User: The target is a DUF4259 domain-containing protein from Micromonosporaceae.

Target sequence: MAVNRGEGDVGTFGTGPFSSDGALDFLDELAERLPQERAEVLRHMLGYVLANRDLLWREYFPDQVVAAAALVAATLPGGEHLQHRLTQVSDEPSAVTLPEPVPDLATSALQALHFVAGPGGPWHQGWTTETDQAEAQQTIDGLTAILQAANS

Starting minibinder: SKMIERILRFVRSQDEDSYRRFERAYDAGDGDEFERLAEEAAAELARRGQTNRALDFLGRARRIADALRRR

Expert: All structures and outcomes here come from computation, not from experiment.

User: After the binder swaps Glu35Arg, Arg53Glu and Arg62Pro, does it bind the target more or less avidly?

Expert: Far less avidly, the predictions suggest. Binder Arg53 originally rests against target Phe13, while the other two positions make no steady contact. The variant has no reliable pose. Proline may disrupt helix 4, but no swap is tested alone.

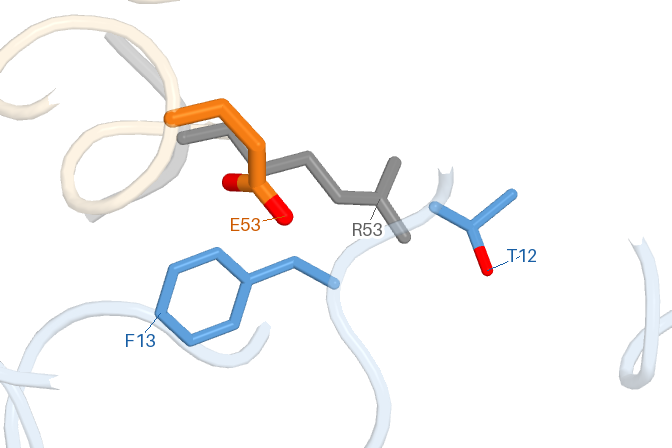
Arg53Glu overlaid on the earlier pose near target Thr12 and Phe13, with the old side chain gray, the new orange and the target blue. Here and below, any dashes link polar atoms that lie close in one sampled model; the discussion ignores those that don't recur across predictions.

User: Can the Ser13Glu, Leu55Ile and Arg60Lys variant out-bind the running best?

Expert: No, it is predicted to fall far short. In the starting binder, Leu55 lies against target Trp57, and Arg60 forms a salt bridge with target Asp25. Disturbing either could matter, but the variant cannot be placed with confidence.

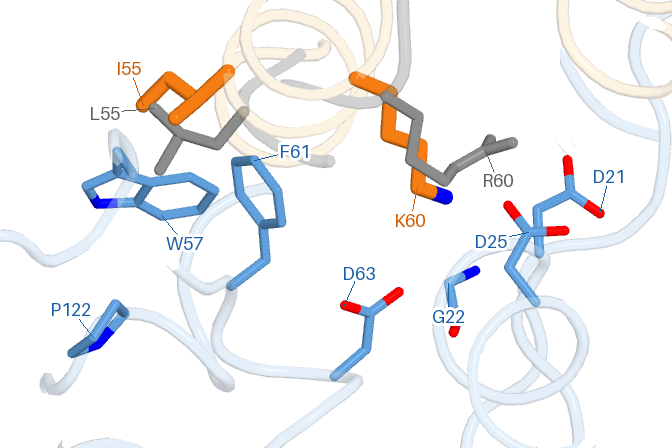
Arg60Lys and Leu55Ile near target Asp25, Trp57 and Phe61.

User: Is the Met3Pro, Arg24Ala and Arg63Lys variant going to bind worse?

Expert: No, better by prediction, and it becomes the running best. Binder Pro3 still touches target Asp25, and position 24 stays out of contact. Binder Lys63 keeps the hydrogen bond to target Glu59's backbone and packs there, giving up target Glu29 and Phe61. Binder Asn52 gains a hydrogen bond to target Gln125's backbone. No single swap can take the credit.

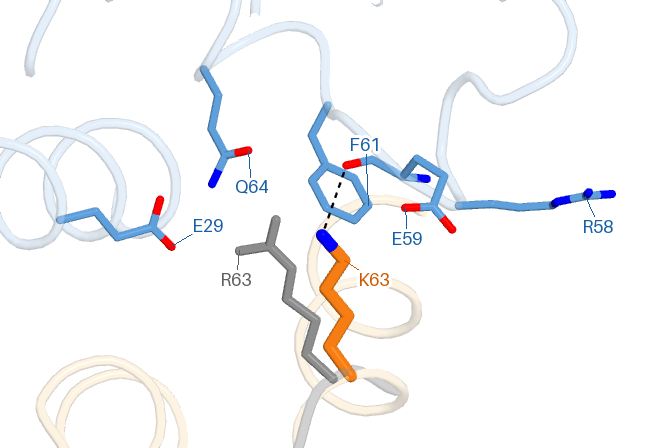
Arg63Lys near target Glu29, Glu59 and Phe61.

User: Characterise the binding outcome of Leu55Trp with Gly59Leu.

Expert: Greatly impaired binding is predicted. Binder Trp55 still meets target Trp57, and Leu59 presses on target Trp57 and Phe61, which glycine only grazes. However, binder Arg60 loses target Phe61, and binder Lys63 trades target Glu59 for a salt bridge with Glu29. The added bulk may dislodge neighbouring contacts.

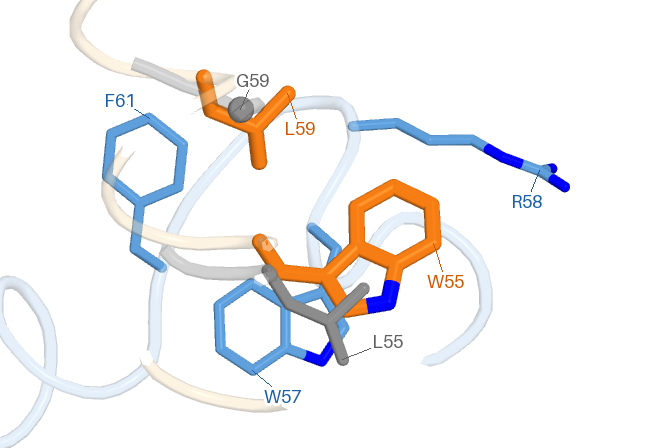
Gly59Leu and Leu55Trp near target Trp57, Arg58 and Phe61.

User: After Arg6Leu, Gln50Val and Arg60Tyr, is binding more or less avid?

Expert: Far less avid, as modelled, with no dependable pose. In the running best, binder Gln50 touches target Thr128, both arginines pair with target Asp25, and Arg6 also pairs with target Asp28. Removing positive charge beside this acidic helix is a plausible cause.

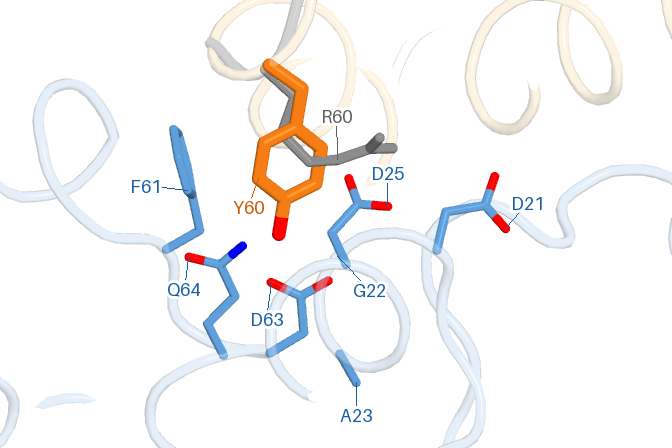
Arg60Tyr overlaid on the earlier pose near target Asp21, Asp25 and Phe61.

User: Can Lys2Tyr, Arg53Leu and Leu55Met together out-bind the running best?

Expert: No, predicted binding falls far short. Beforehand, binder Lys2 skims target Asp25 and Asp28, binder Arg53 hydrogen-bonds to target Phe13's backbone, and binder Leu55 meets target Trp57. The variant's placement is too uncertain to show which contacts survive.

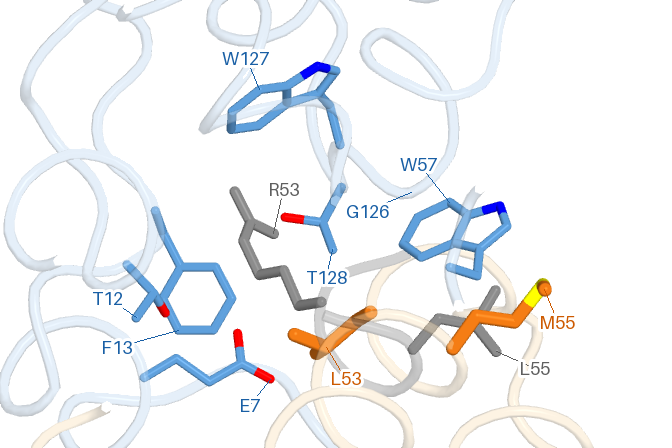
Arg53Leu and Leu55Met near target Phe13 and Trp57.

User: Is the Arg6Met and Asn52Phe variant going to bind worse?

Expert: Yes, it is expected to. Binder Met6 loses the salt bridges to target Asp25 and Asp28, and binder Phe52 loses the hydrogen bonds to the backbone of target Pro122 and Gln125. The pose shifts, bringing Met6 onto target Val10 and Gly11. The new contacts apparently do not repay the polar ones lost.

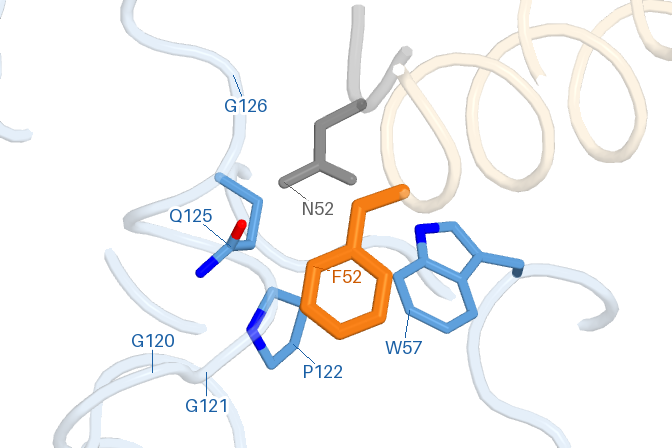
Asn52Phe near target Trp57, Pro122 and Gln125.

User: Characterise the binding outcome of Gly59Met alone.

Expert: Severely impaired binding, by computation. Methionine settles against target Trp57 and Phe61, but binder Lys63 loses its hold on target Glu59, as in the round with Leu59. This suggests there is too little room for a large side chain.

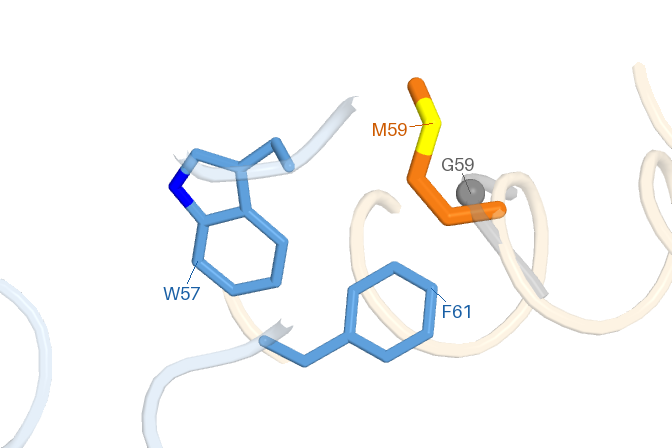
Gly59Met near target Trp57 and Phe61.

User: After Asp56Asn, does the binder bind more or less avidly?

Expert: More avidly, it seems from the prediction, so the swap is kept. Binder Asp56, on helix 4, puts a negative charge close to target Asp63. Asparagine is similar in size but neutral, and it hydrogen-bonds to Asp63, keeps target Phe13 and adds packing on target Trp57. Turning repulsion into a hydrogen bond likely explains the gain.

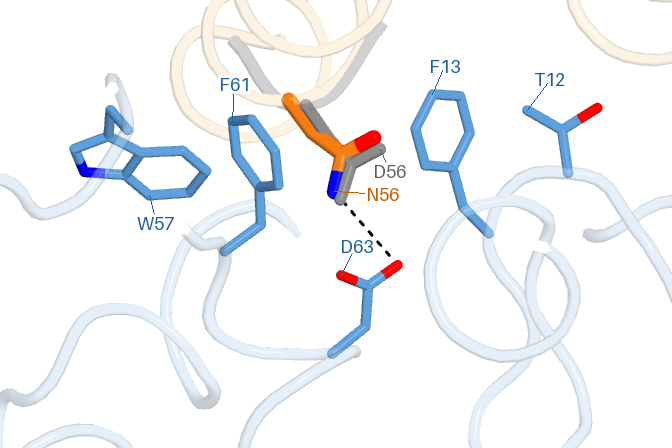
Asp56Asn near target Phe13, Trp57 and Asp63.

User: Can the Ala46Glu variant out-bind the running best?

Expert: No, the prediction is roughly a tie. Neither side chain at this helix 3 position steadily touches the target, and the binder keeps Ala46.

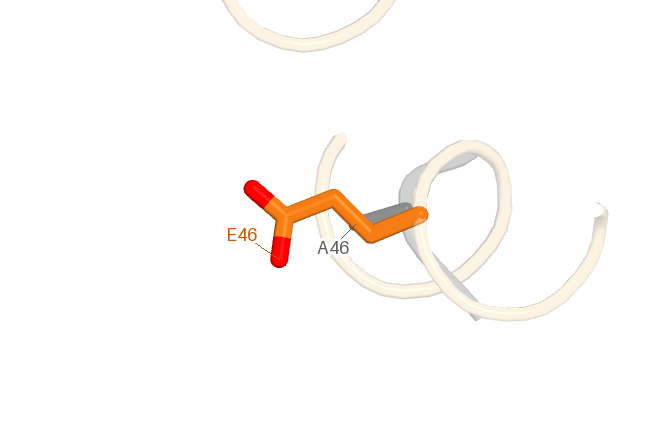
Ala46Glu, with no target residue close enough to draw.

User: Is the Arg53Met variant going to bind worse?

Expert: Yes, worse in the model. Methionine lies against target Thr12 instead of Phe13. Binder Phe10 also loses target Phe13, while binder Asn52 picks up target Phe13 and Gly126. These mixed changes do not clearly explain the decline.

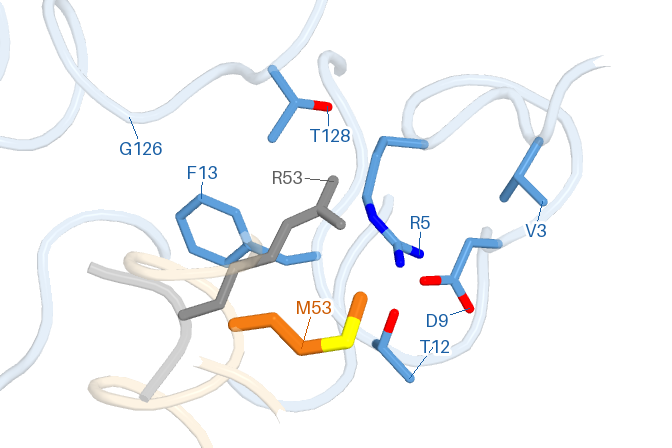
Arg53Met near target Thr12, Phe13 and Gly126.

User: Characterise the binding outcome of Arg6Lys, Phe10Tyr and Arg53Lys.

Expert: Sharply impaired binding is predicted, without a trustworthy pose. Binder Arg6 bridges target Asp25 and Asp28 in the running best, and the other two residues touch target Phe13. Lysine keeps the charge but lacks arginine's broad hydrogen-bonding group, while tyrosine adds a hydroxyl. Any of these differences could contribute.

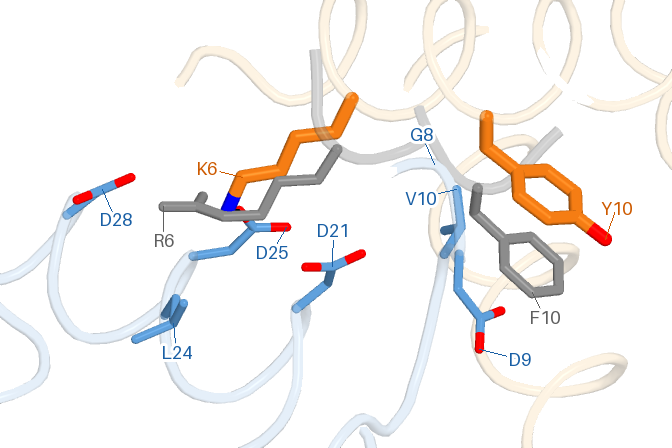
Arg6Lys and Phe10Tyr near target Val10, Asp25 and Asp28.

User: After Arg60Lys alone, is binding more or less avid?

Expert: Far less avid, by prediction. Lysine still touches target Phe61, but its salt bridge goes to target Asp63 instead of Asp25, and the pose shifts. Positive charge alone appears insufficient here, so arginine's reach and shape probably matter.

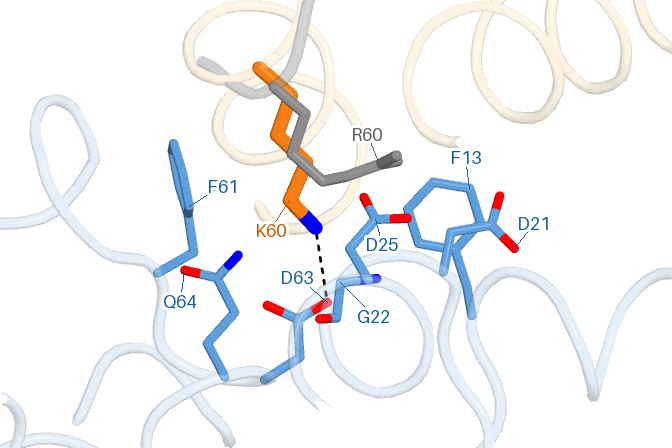
Arg60Lys near target Asp25, Phe61 and Asp63.

User: Can the Asn56Tyr, Gly59Met and Arg60Tyr variant out-bind the running best?

Expert: No, it is computed to fall far short, and no convincing pose emerges. It replaces the binder side chains that bond to target Asp63 and Asp25, and includes Gly59Met, already unfavourable alone. Crowding around target Trp57 and Phe61 may add to the cost.

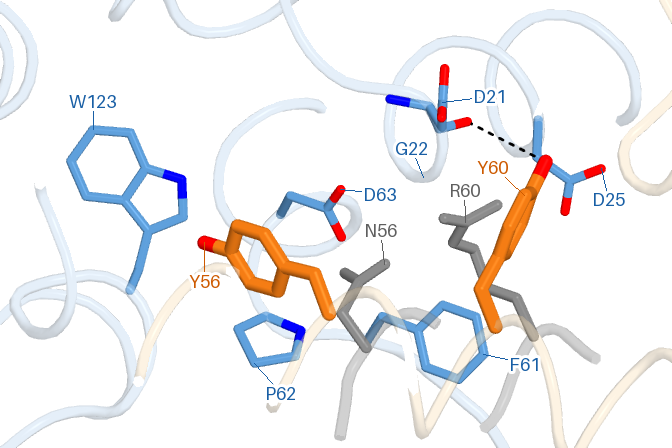
Arg60Tyr and Asn56Tyr near target Asp25, Phe61 and Asp63.

User: Is the Ile7Leu and Arg53Glu variant going to bind worse?

Expert: No, it is predicted to bind better, and both swaps carry forward. Binder Glu53 leaves target Phe13 to nestle against Gly11 and hydrogen-bond to Thr12. The pose shifts: binder Phe10 moves from target Thr12 and Phe13 to Val10 and Gly11, and binder Asn56 also leaves Phe13. The new hydrogen bond may help, though binder Leu7 could contribute without any steady contact. Arg53Glu also appears in the first round, so that loss may reflect its companion swaps or the different background.

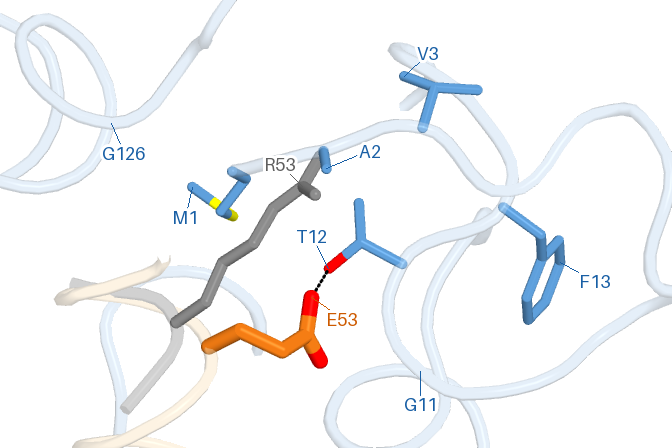
Arg53Glu near target Gly11, Thr12 and Phe13.

User: Characterise the binding outcome of Glu53Phe, Leu55Trp and Arg60Ile.

Expert: Heavily impaired binding is expected. The swaps remove the side chain that hydrogen-bonds to target Thr12, add bulk beside target Trp57 and replace the arginine on target Phe61. Without a reliable pose, the new contacts are unknown.

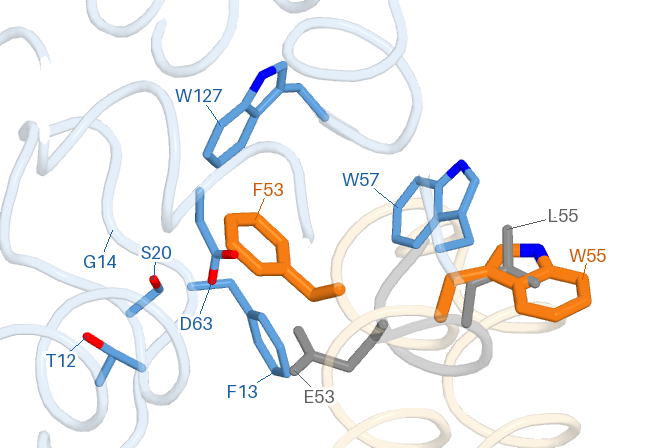
Glu53Phe and Leu55Trp near target Thr12, Phe13 and Trp57.

User: After Ser13Arg, Gly59Asn and Arg60Met, does the binder bind more or less avidly?

Expert: Far less avidly, the model suggests, and its placement is uncertain. Binder Ser13 only brushes target Val10 beforehand. The other two swaps, beside target Phe61, are likelier causes, since lone swaps at both positions fare badly.

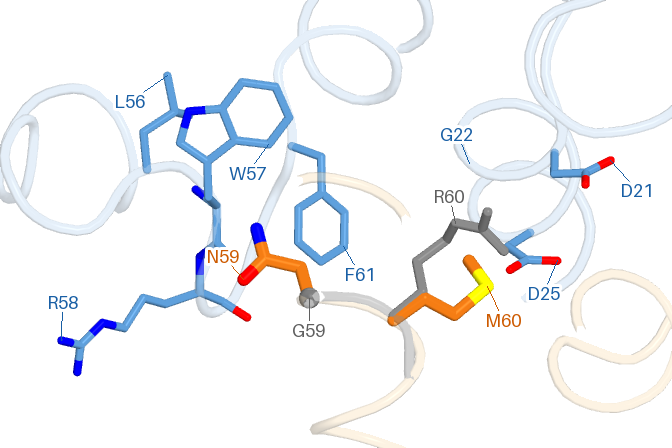
Arg60Met and Gly59Asn overlaid on the earlier pose near target Asp25, Trp57 and Phe61.

User: Can the Asn56Ile and Lys63Tyr variant out-bind the running best?

Expert: No, it falls far short in the predictions, with no credible pose. Isoleucine cannot supply the side-chain hydrogen bond to target Asp63, nor tyrosine the salt bridge that binder Lys63 now makes with target Glu59. Either loss could be responsible.

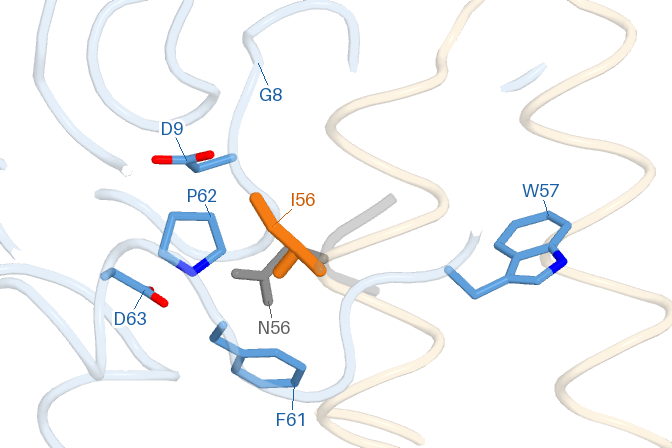
Asn56Ile near target Trp57, Phe61 and Asp63.

User: Which design is best overall?

Expert: The one carrying Met3Pro, Ile7Leu, Arg24Ala, Arg53Glu, Asp56Asn and Arg63Lys. It is predicted to bind far better than the start, with a confidently modelled interface.

Its sequence: SKPIERLLRFVRSQDEDSYRRFEAAYDAGDGDEFERLAEEAAAELARRGQTNEALNFLGRARKIADALRRR

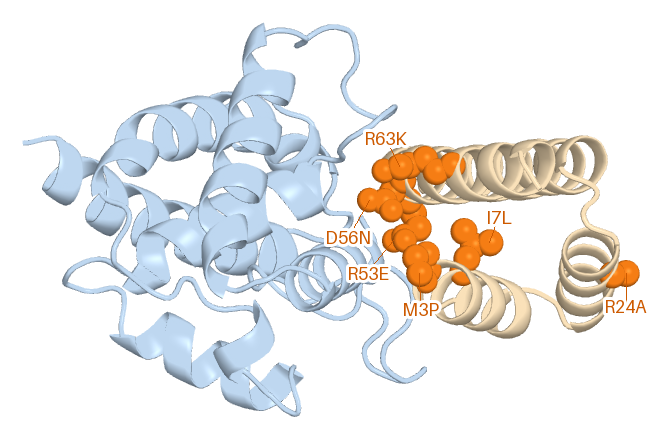
The whole final complex, with the target pale blue, the binder pale orange and side chains that differ from the start as orange spheres.

User: What does this target want from a binder?

Expert: The predictions favor an interface built on binder helices 1 and 4. On helix 1, they favor Arg6 pairing with target Asp25 and Asp28, and the aromatic Phe10 against target Val10 and Gly11.

On helix 4, single swaps give the clearest preferences: neutral Asn56 to hydrogen-bond with target Asp63, tiny Gly59 beside target Trp57 and Phe61, and arginine over lysine at 60, although Arg60 ends up packing on Phe61 without its earlier salt bridge. Grouped swaps give softer support to binder Asn52 bonding to target Pro122's backbone, Glu53 bonding to target Thr12, hydrophobic Leu55 on target Trp57, and Lys63 pairing with target Glu59.

The predictions disfavor negative charge at binder position 56, bulk at 59, and trading the interface's hydrogen bonds and salt bridges for hydrophobic packing.